The target is mitomycin resistance protein.

Target sequence: MHPSKVDRHHLLRLTDLPNVGPACEKDLRLIGIRVPAHLHGRDPYDMYAQLCLRTGVVHDHCVIDVFLSIVRFMQGETPRPWWEFSKERKAALAKDAPLTLR

Starting nanobody, numbered sequentially along the chain: QLQLVETGGGLVKPGGSLRLSCVVSGFTISEYVVAWVRQAPGKELEWVSSILAFLKYSYYEDSVKGRFTISTDNAKNTLYLQMSSLKPEDTAVYYCARGGKRGGPPPGGYDHWGQGTQVTVSS

The predicted pose of the binder on its target:
Amino acid sequence: MHPSKVDRHHLLRLTDLPNVGPACEKDLRLIGIRVPAHLHGRDPYDMYAQLCLRTGVVHDHCVIDVFLSIVRFMQGETPRPWWEFSKERKAALAKDAPLTLR
Amino acid sequence: QLQLVETGGGLVKPGGSLRLSCVVSGFTISEYVVAWVRQAPGKELEWVSSILAFLKYSYYEDSVKGRFTISTDNAKNTLYLQMSSLKPEDTAVYYCARGGKRGGPPPGGYDHWGQGTQVTVSS
Repeated sequence: MHPSKVDRHHLLRLTDLPNVGPACEKDLRLIGIRVPAHLHGRDPYDMYAQLCLRTGVVHDHCVIDVFLSIVRFMQGETPRPWWEFSKERKAALAKDAPLTLR
Repeated sequence: QLQLVETGGGLVKPGGSLRLSCVVSGFTISEYVVAWVRQAPGKELEWVSSILAFLKYSYYEDSVKGRFTISTDNAKNTLYLQMSSLKPEDTAVYYCARGGKRGGPPPGGYDHWGQGTQVTVSS
């Protein structure tokens, strides 16, 4: 759903989340996320790694940006477009250590 | 030519250790998901561990957690499996495999395989 249309009080399905369309919903279900509440306590970088490991494919890095946006939204942040997270993600990926950012 | 070559298998006593290596040529290991998969005699292929090499994230089948460690040396284009506290049930042919472009769970989601290396855990 476009971030500007997201209603925090009506989160019934995954596509009610910011930046989540049918393709992203499918990816979230593959990694065991079936409803918005399943995002609590999840790490976006771990979610991306699980998606890659379960599918056997290295996905586009913008998928990390979408996962950042929905995890932060579920933590109480305002819904934002996924591309606003790209700078943060690129900085995090420039490090040599395993990612545990929250 | 794409090649994955496993080495390091052998006969070991229960409680022992082995280190498997998979030398990769024809592709860059950090661009793919890579995995260890094993097959015991008369059994189906069993996924053991996978690694997303560029993030260094790894995942393990429950029965090997805490005993096995998957790793990569990206400069040598090599995948490793350090096996410790080996049990007779770990006896199998161990394969390294590359994740495919289509995706999917092991083994169907993997498009290139090595020849395998035999690991035998026996008194």

All structures and binding effects here are computed estimates that only experiments could confirm.

Val33Thr/Tyr57Thr/Gly103Lys: predicted binding deteriorates versus the starting design, which remains the baseline. The variant puts small polar side chains in CDR1 and CDR2 and a positive charge in CDR3. Neither design is placed reliably on the target, so contacts cannot explain the difference.

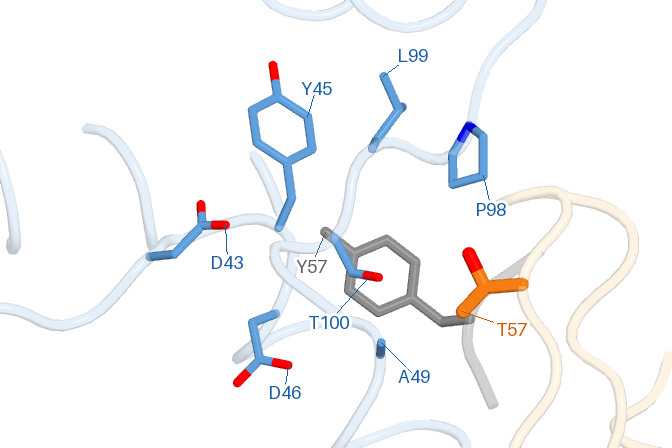
Tyr57Thr near target Asp43, Tyr45, Asp46 and Ala49, with the old side chain gray, the new one orange and target residues blue. Only one of the repeated predictions is pictured each time, with dashes for its possible hydrogen bonds; the text follows the consensus of the predictions, so the two can differ.

My read on Gly104Pro/Pro105Asp/Pro106Gly is a predicted loss in affinity. Rearranging glycine and proline probably changes how CDR3 bends, and the aspartate adds a negative charge. There is still no dependable model of the complex to interpret, and the baseline stays.

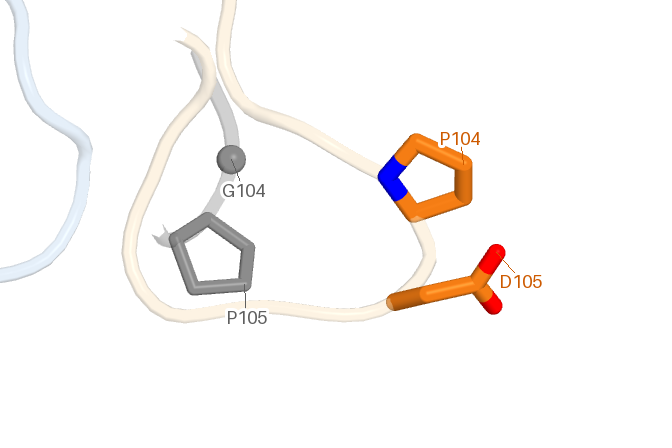
Gly104Pro and Pro105Asp, with the old binder laid onto the new pose and no target residue close enough to draw.

The computed verdict on Val33Glu/Leu52Trp/Tyr59Gln is worsened binding. CDR1 gains an acid, while CDR2 gains a bulky ring at 52 and loses one at 59. The binding mode remains unresolved, leaving the cause open, and the mutations are dropped.

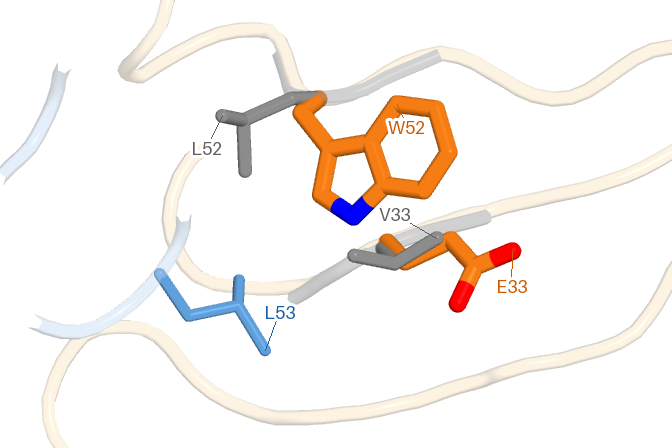
Leu52Trp and Val33Glu near target Leu53, with the old binder laid onto the new pose.

Engagement of the target by the Val33Ile/Tyr57Arg/Gly109Asn variant is predicted to intensify, and it becomes the baseline. A defined pose now emerges. In CDR1, Ile33 rests against target Cys52, Leu53, Gly56 and Val57, a largely nonpolar patch that plausibly suits its extra carbon. In CDR2, Arg57 forms a salt bridge with target Asp43, which neither tyrosine nor threonine could supply. In CDR3, Asn109 lies against target Gly56. The three mutations arrive together, so none can take the credit alone.

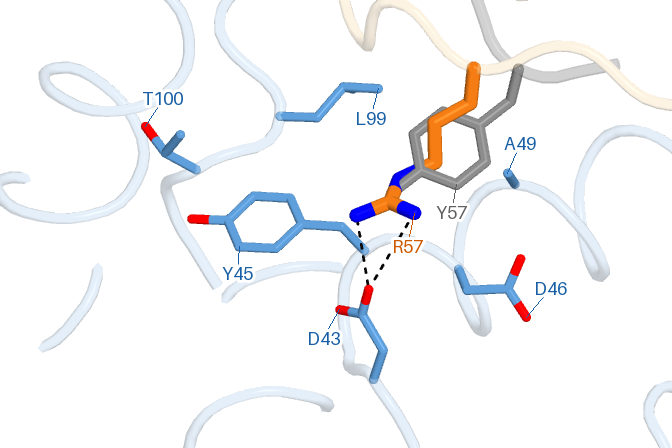
Tyr57Arg near target Asp43, Tyr45, Asp46 and Ala49.

When it comes to Glu31Asn/Ile33Val/Arg102Tyr, modelled binding gets worse, and the baseline stands. Before the change, binder Glu31 only grazes target Val58, and binder Arg102 skims the target from Val57 to Asp60. Afterwards the pose is uncertain. Shortening the well-packed Ile33 is a plausible cause, although the variant does not isolate it.

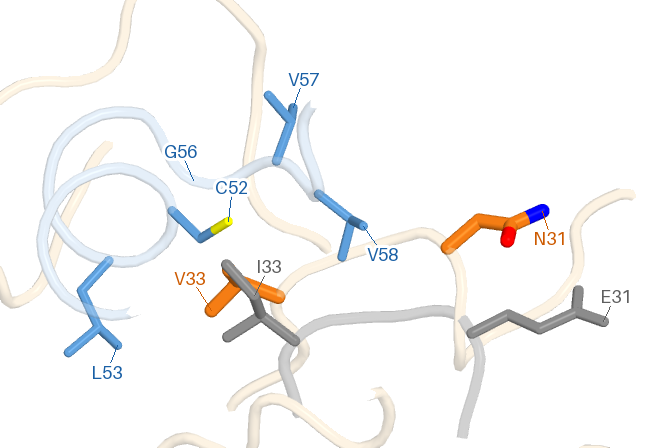
Ile33Val and Glu31Asn with target Cys52, Leu53, Gly56, Val57 and Val58.

Ser30Asn/Glu31Asp/Gly103Pro: predicted binding improves over the baseline, and all three mutations carry forward. In CDR1, position 30 still has no lasting contact, and Asp31 brushes target Val58 as the glutamate did. In CDR3, Pro103 now sits against target Thr55, where glycine had no stable partner. Its ring may help by adding nonpolar surface and stiffening the loop.

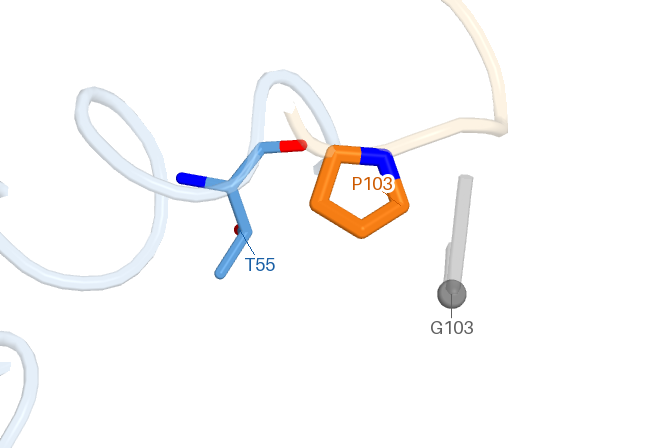
Gly103Pro beside target Thr55, with the old binder laid onto the new pose.

I read Arg57Lys/Asn109Ala as a large loss in predicted affinity, so it is set aside. In the baseline, binder Arg57 pairs with target Asp43 and leans on target Tyr45, whereas binder Asn109 hardly meets target Leu53 and Gly56. The variant has no reliable placement. Lysine keeps the charge, which suggests that arginine's reach and flat guanidinium group matter, though losing the asparagine may contribute.

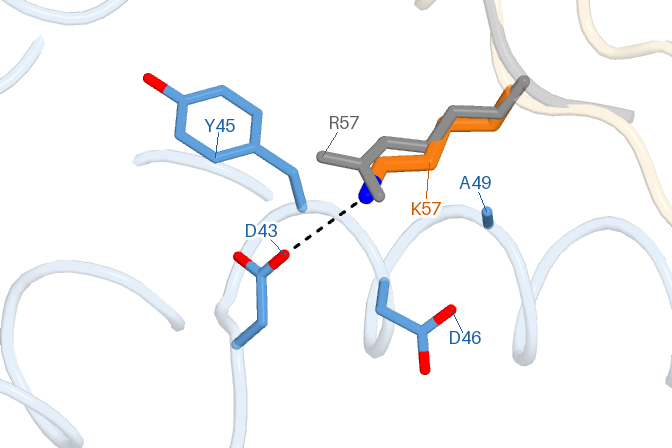
Arg57Lys near target Asp43, Tyr45, Asp46 and Ala49.

For Tyr32Asn/Gly104Pro/Tyr110Ile, the computed verdict is weaker binding, and the baseline is unchanged. Binder position 32 grazes target Val58 with either side chain, and position 110 has no persistent contact in either form. Pro104 gives up the glycine's faint contacts with target Arg54 and Thr55. Such small differences explain little, though a proline directly after Pro103 may constrain CDR3 unfavorably.

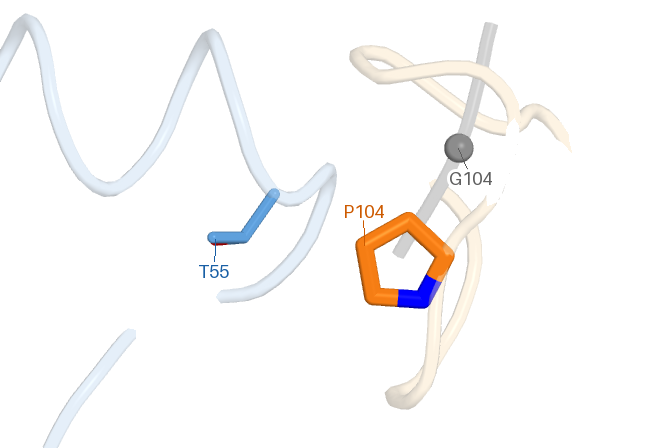
Gly104Pro near target Thr55.

Engagement by the Leu52Trp/Phe54Met/Arg57Tyr variant wanes sharply in the prediction, and it is not kept. It replaces three engaged CDR2 residues. Leu52 covers target Ala49, Cys52 and Leu53, Phe54 nestles against target Tyr48, Val58 and His61, and Arg57 meets target Asp43 and Tyr45. No trustworthy pose remains. Crowding at 52, loss of the ring at 54 and loss of the charge at 57 could each be responsible.

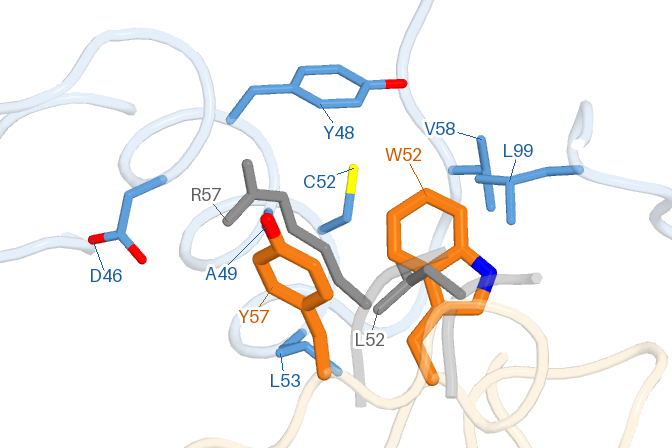
Leu52Trp and Arg57Tyr with target Asp46, Tyr48, Ala49, Cys52 and Leu53.

With Val34Met/Ser58Trp/Pro105Asp, modelled binding gets better, making this the baseline. None of these positions, one in each CDR, holds a consistent target contact before or after. The gains appear elsewhere: binder Leu55 now meets target Tyr45, and binder Arg57 meets target Ala49. The benefit may therefore be indirect, through the way CDR2 is seated.

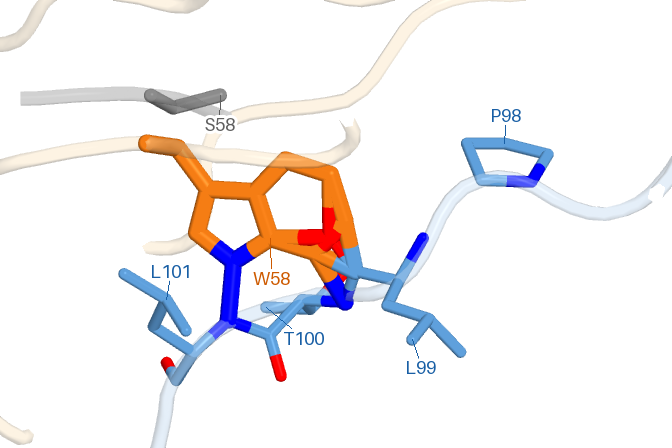
Ser58Trp with target Pro98, Leu99, Thr100 and Leu101.

Lys101Trp/Arg102Tyr: predicted binding holds about steady, and the baseline is retained. Both original CDR3 residues merely brush target Val57. In a shifted pose, Trp101 makes a backbone-to-backbone hydrogen bond with target Leu53, and Tyr102 lies across target Gln50, Leu53 and Arg54. Binder Arg57 and Asp105 gain salt bridges with target Asp46 and Arg54, respectively. However, the backbone hydrogen bond between binder Gly100 and target Gly56 disappears, so gains and losses may cancel.

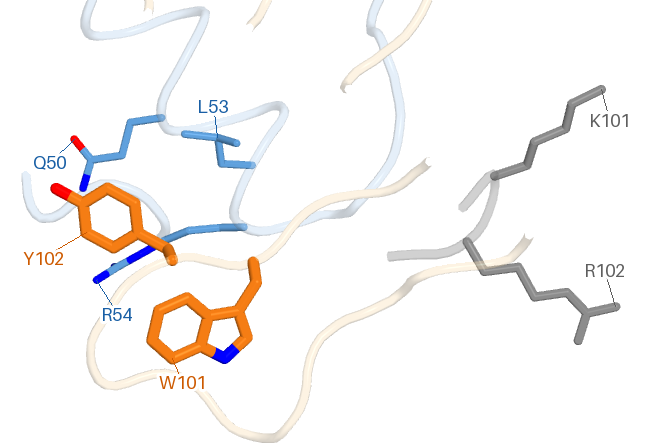
Arg102Tyr and Lys101Trp with target Gln50, Leu53 and Arg54, the old binder laid onto the new pose.

My read on Leu52Phe/Gly108Thr is a loss in computed affinity, so neither mutation is kept. Binder Phe52 touches target Ala49, Cys52 and Leu53 just as leucine does, and binder position 108 stays without a regular partner. Nearby, binder Ile33 loses target Gly56 and Val57, and binder Phe54 loses target Val58. The larger ring may prop its neighbors away from the surface.

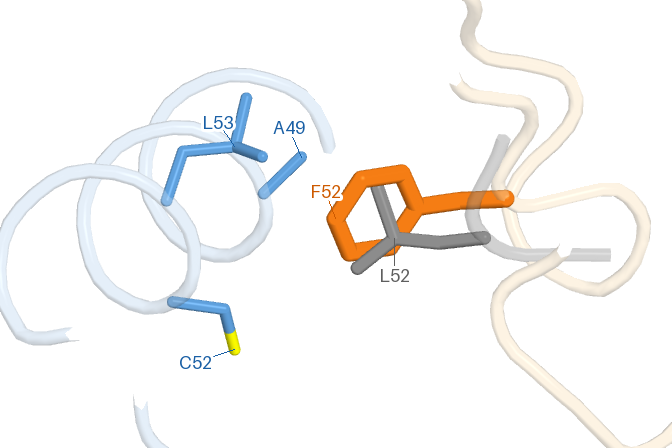
Leu52Phe against target Ala49, Cys52 and Leu53.

The verdict on Tyr32Asn/Arg102Tyr is greatly improved predicted binding, and it becomes the baseline. Binder Asn32 grazes target Val58 as the tyrosine did. Where binder Arg102 scarcely reached target Val57, Tyr102 hydrogen-bonds to target Asp46 and packs along the helix at Asp46, Gln50 and Leu53. A ring tipped with a hydroxyl suits this mixed polar and nonpolar surface.

The pose shifts, bringing binder Asp105 against target Arg54 in a salt bridge. Binder Ile33 lets go of target Gly56 and Val57, and binder Arg57 of target Ala49. Tyr102 looks important, but it gave no net gain alongside Trp101, and Asn32 earlier appeared in a losing variant, so the result belongs to the pair in this background.

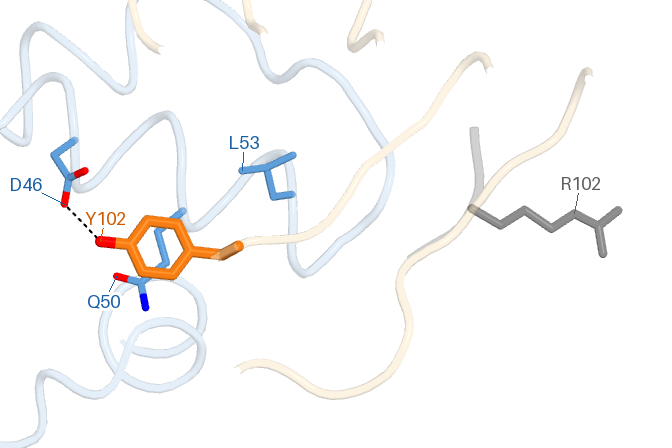
Arg102Tyr with target Asp46, Gln50 and Leu53, the old binder laid onto the new pose.

Modelled engagement by the Leu55Trp/Arg57Asn/Tyr59Leu variant falls steeply, and the baseline stays. The binder adopts a different pose. Its Trp55 keeps leucine's target partners, Tyr45, Tyr48, Ala49 and Leu93, and adds Ile64. Its Asn57 hydrogen-bonds to target Asp46 and Gln50 but gives up the salt bridge to Asp43. Its Leu59 rests on target Leu53 and Arg54, without tyrosine's hydrogen bond to Asp46. The new contacts apparently do not make up for the original polar anchors.

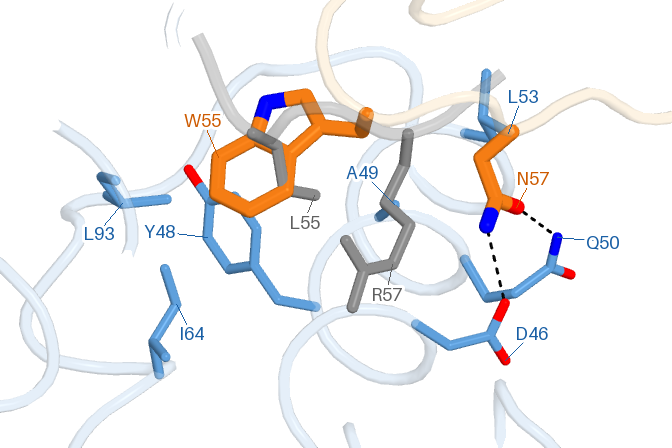
Leu55Trp and Arg57Asn with target Asp46, Tyr48, Gln50, Ile64 and Leu93.

As for Asn32Arg/Leu52Trp/Asn109Ser, predicted binding gets much worse, and the variant is discarded. Binder Asn32 and Asn109 make only glancing contacts in the baseline, while Leu52 sits directly on target Ala49 and Leu53. The variant cannot be placed with confidence. Tryptophan may be too bulky to fit against this helix, in line with the earlier enlargements at 52, though none was tested alone.

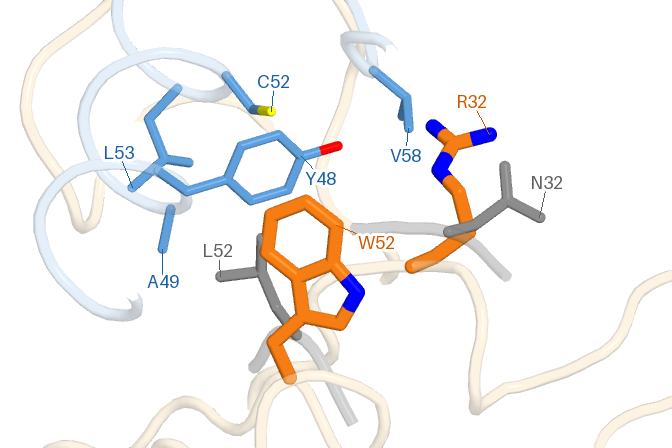
Leu52Trp and Asn32Arg with target Tyr48, Ala49, Cys52, Leu53 and Val58.

Leu55Tyr/Lys101Tyr/Asp105Glu: computed binding deteriorates greatly versus the baseline, which is kept. Binder Tyr55 hydrogen-bonds to target Tyr48 and His61 but leaves Tyr45 and Ala49. Binder Tyr101 gains a backbone hydrogen bond with target Leu53, and binder Ile33 and Arg57 recover their earlier packing. Against that, binder Phe54 loses target Tyr48 and Val58, and binder Tyr102 its hydrogen bond to target Asp46. Glu105 also misses target Arg54 despite keeping the charge. Tyr55 may be intruding on the site its neighbor Phe54 occupied.

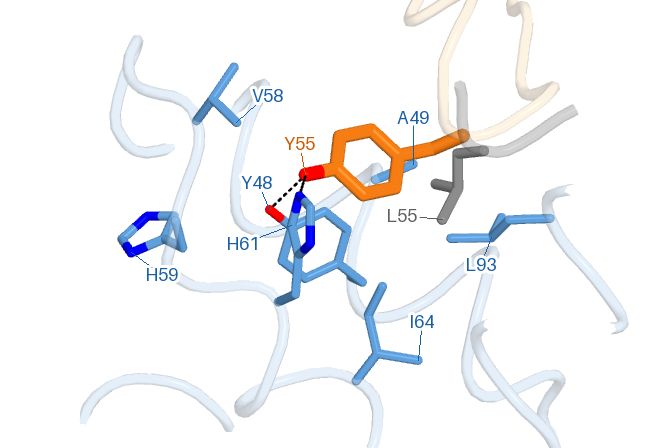
Leu55Tyr among target Tyr48, Val58, His61, Ile64 and Leu93.

I read Phe54Thr/Leu55Ala/Arg57Asn as a large loss in expected affinity, and it goes no further. Smaller side chains replace the two CDR2 residues that cover target Tyr48 and its surroundings, and the charge facing target Asp43 is removed. The model no longer settles on a pose, consistent with losing hydrophobic packing and a salt bridge at once.

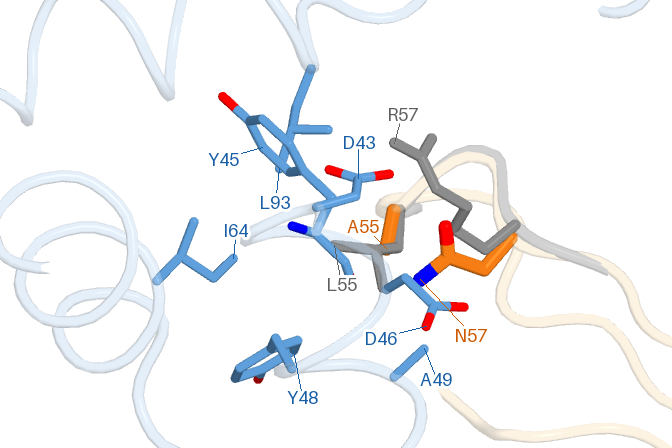
Leu55Ala and Arg57Asn near target Asp43, Tyr45, Tyr48 and Leu93, with the variant laid onto the earlier design's pose.

For Leu55Tyr/Gly100Ile/Asp105Val, the predicted verdict is far weaker binding, and the baseline holds. Tyrosine again enlarges the binder's well-packed Leu55, isoleucine adds bulk where Gly100 skims target Leu53, and valine cannot form Asp105's salt bridge with target Arg54. Without a credible pose for the variant, these remain possible causes.

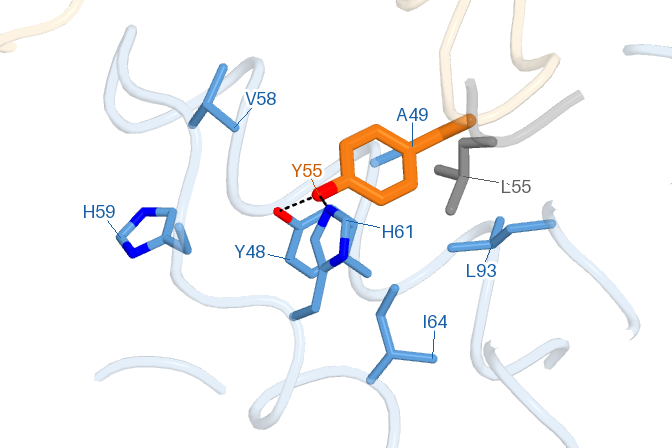
Leu55Tyr with target Tyr48, Ala49, Val58, His61, Ile64 and Leu93.

The best design overall is the baseline established by Tyr32Asn/Arg102Tyr. Relative to the start it carries Ser30Asn/Glu31Asp/Tyr32Asn/Val33Ile/Val34Met in CDR1, Tyr57Arg/Ser58Trp in CDR2 and Arg102Tyr/Gly103Pro/Pro105Asp/Gly109Asn in CDR3. It is predicted to bind far better, through a confidently modelled interface.

Final sequence: QLQLVETGGGLVKPGGSLRLSCVVSGFTINDNIMAWVRQAPGKELEWVSSILAFLKRWYYEDSVKGRFTISTDNAKNTLYLQMSSLKPEDTAVYYCARGGKYPGDPPGNYDHWGQGTQVTVSS

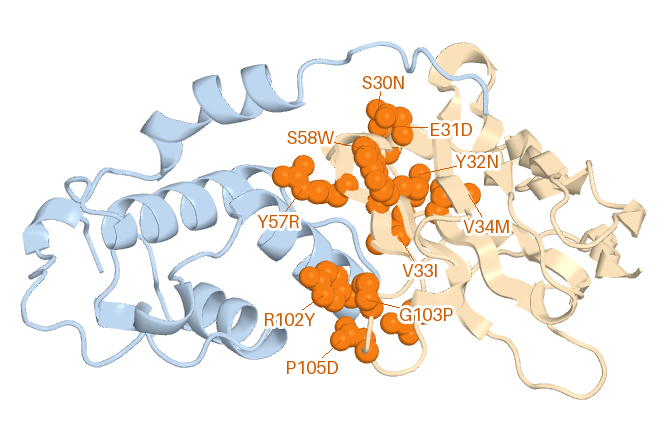
The whole final complex, with the target pale blue, the binder pale orange and side chains that differ from the start as orange spheres.

The predictions favor a binder that covers the target helix from Tyr45 to Arg54 with a hydrophobic center and polar anchors around it. On the binder, the center takes medium aliphatic side chains at Ile33, Leu52 and Leu55 and an aromatic ring at Phe54, together covering target Tyr48, Ala49, Leu53, Val58 and Leu93. Around it, binder Arg57 pairs with target Asp43, and binder Asp105 with target Arg54. Binder Tyr59 and Tyr102 each combine packing on target Leu53 with a hydrogen bond to target Asp46, while binder Lys56 hydrogen-bonds to the backbone of target Ala92.

The predictions disfavor aromatic bulk at binder positions 52 and 55, shrinking the hydrophobic center, and replacing either salt-bridging residue, even with lysine at 57 or glutamate at 105. Every variant changes several residues, so these preferences are inferred from combinations. Across them, added contacts tend not to pay when they displace the CDR2 packing or the polar anchors.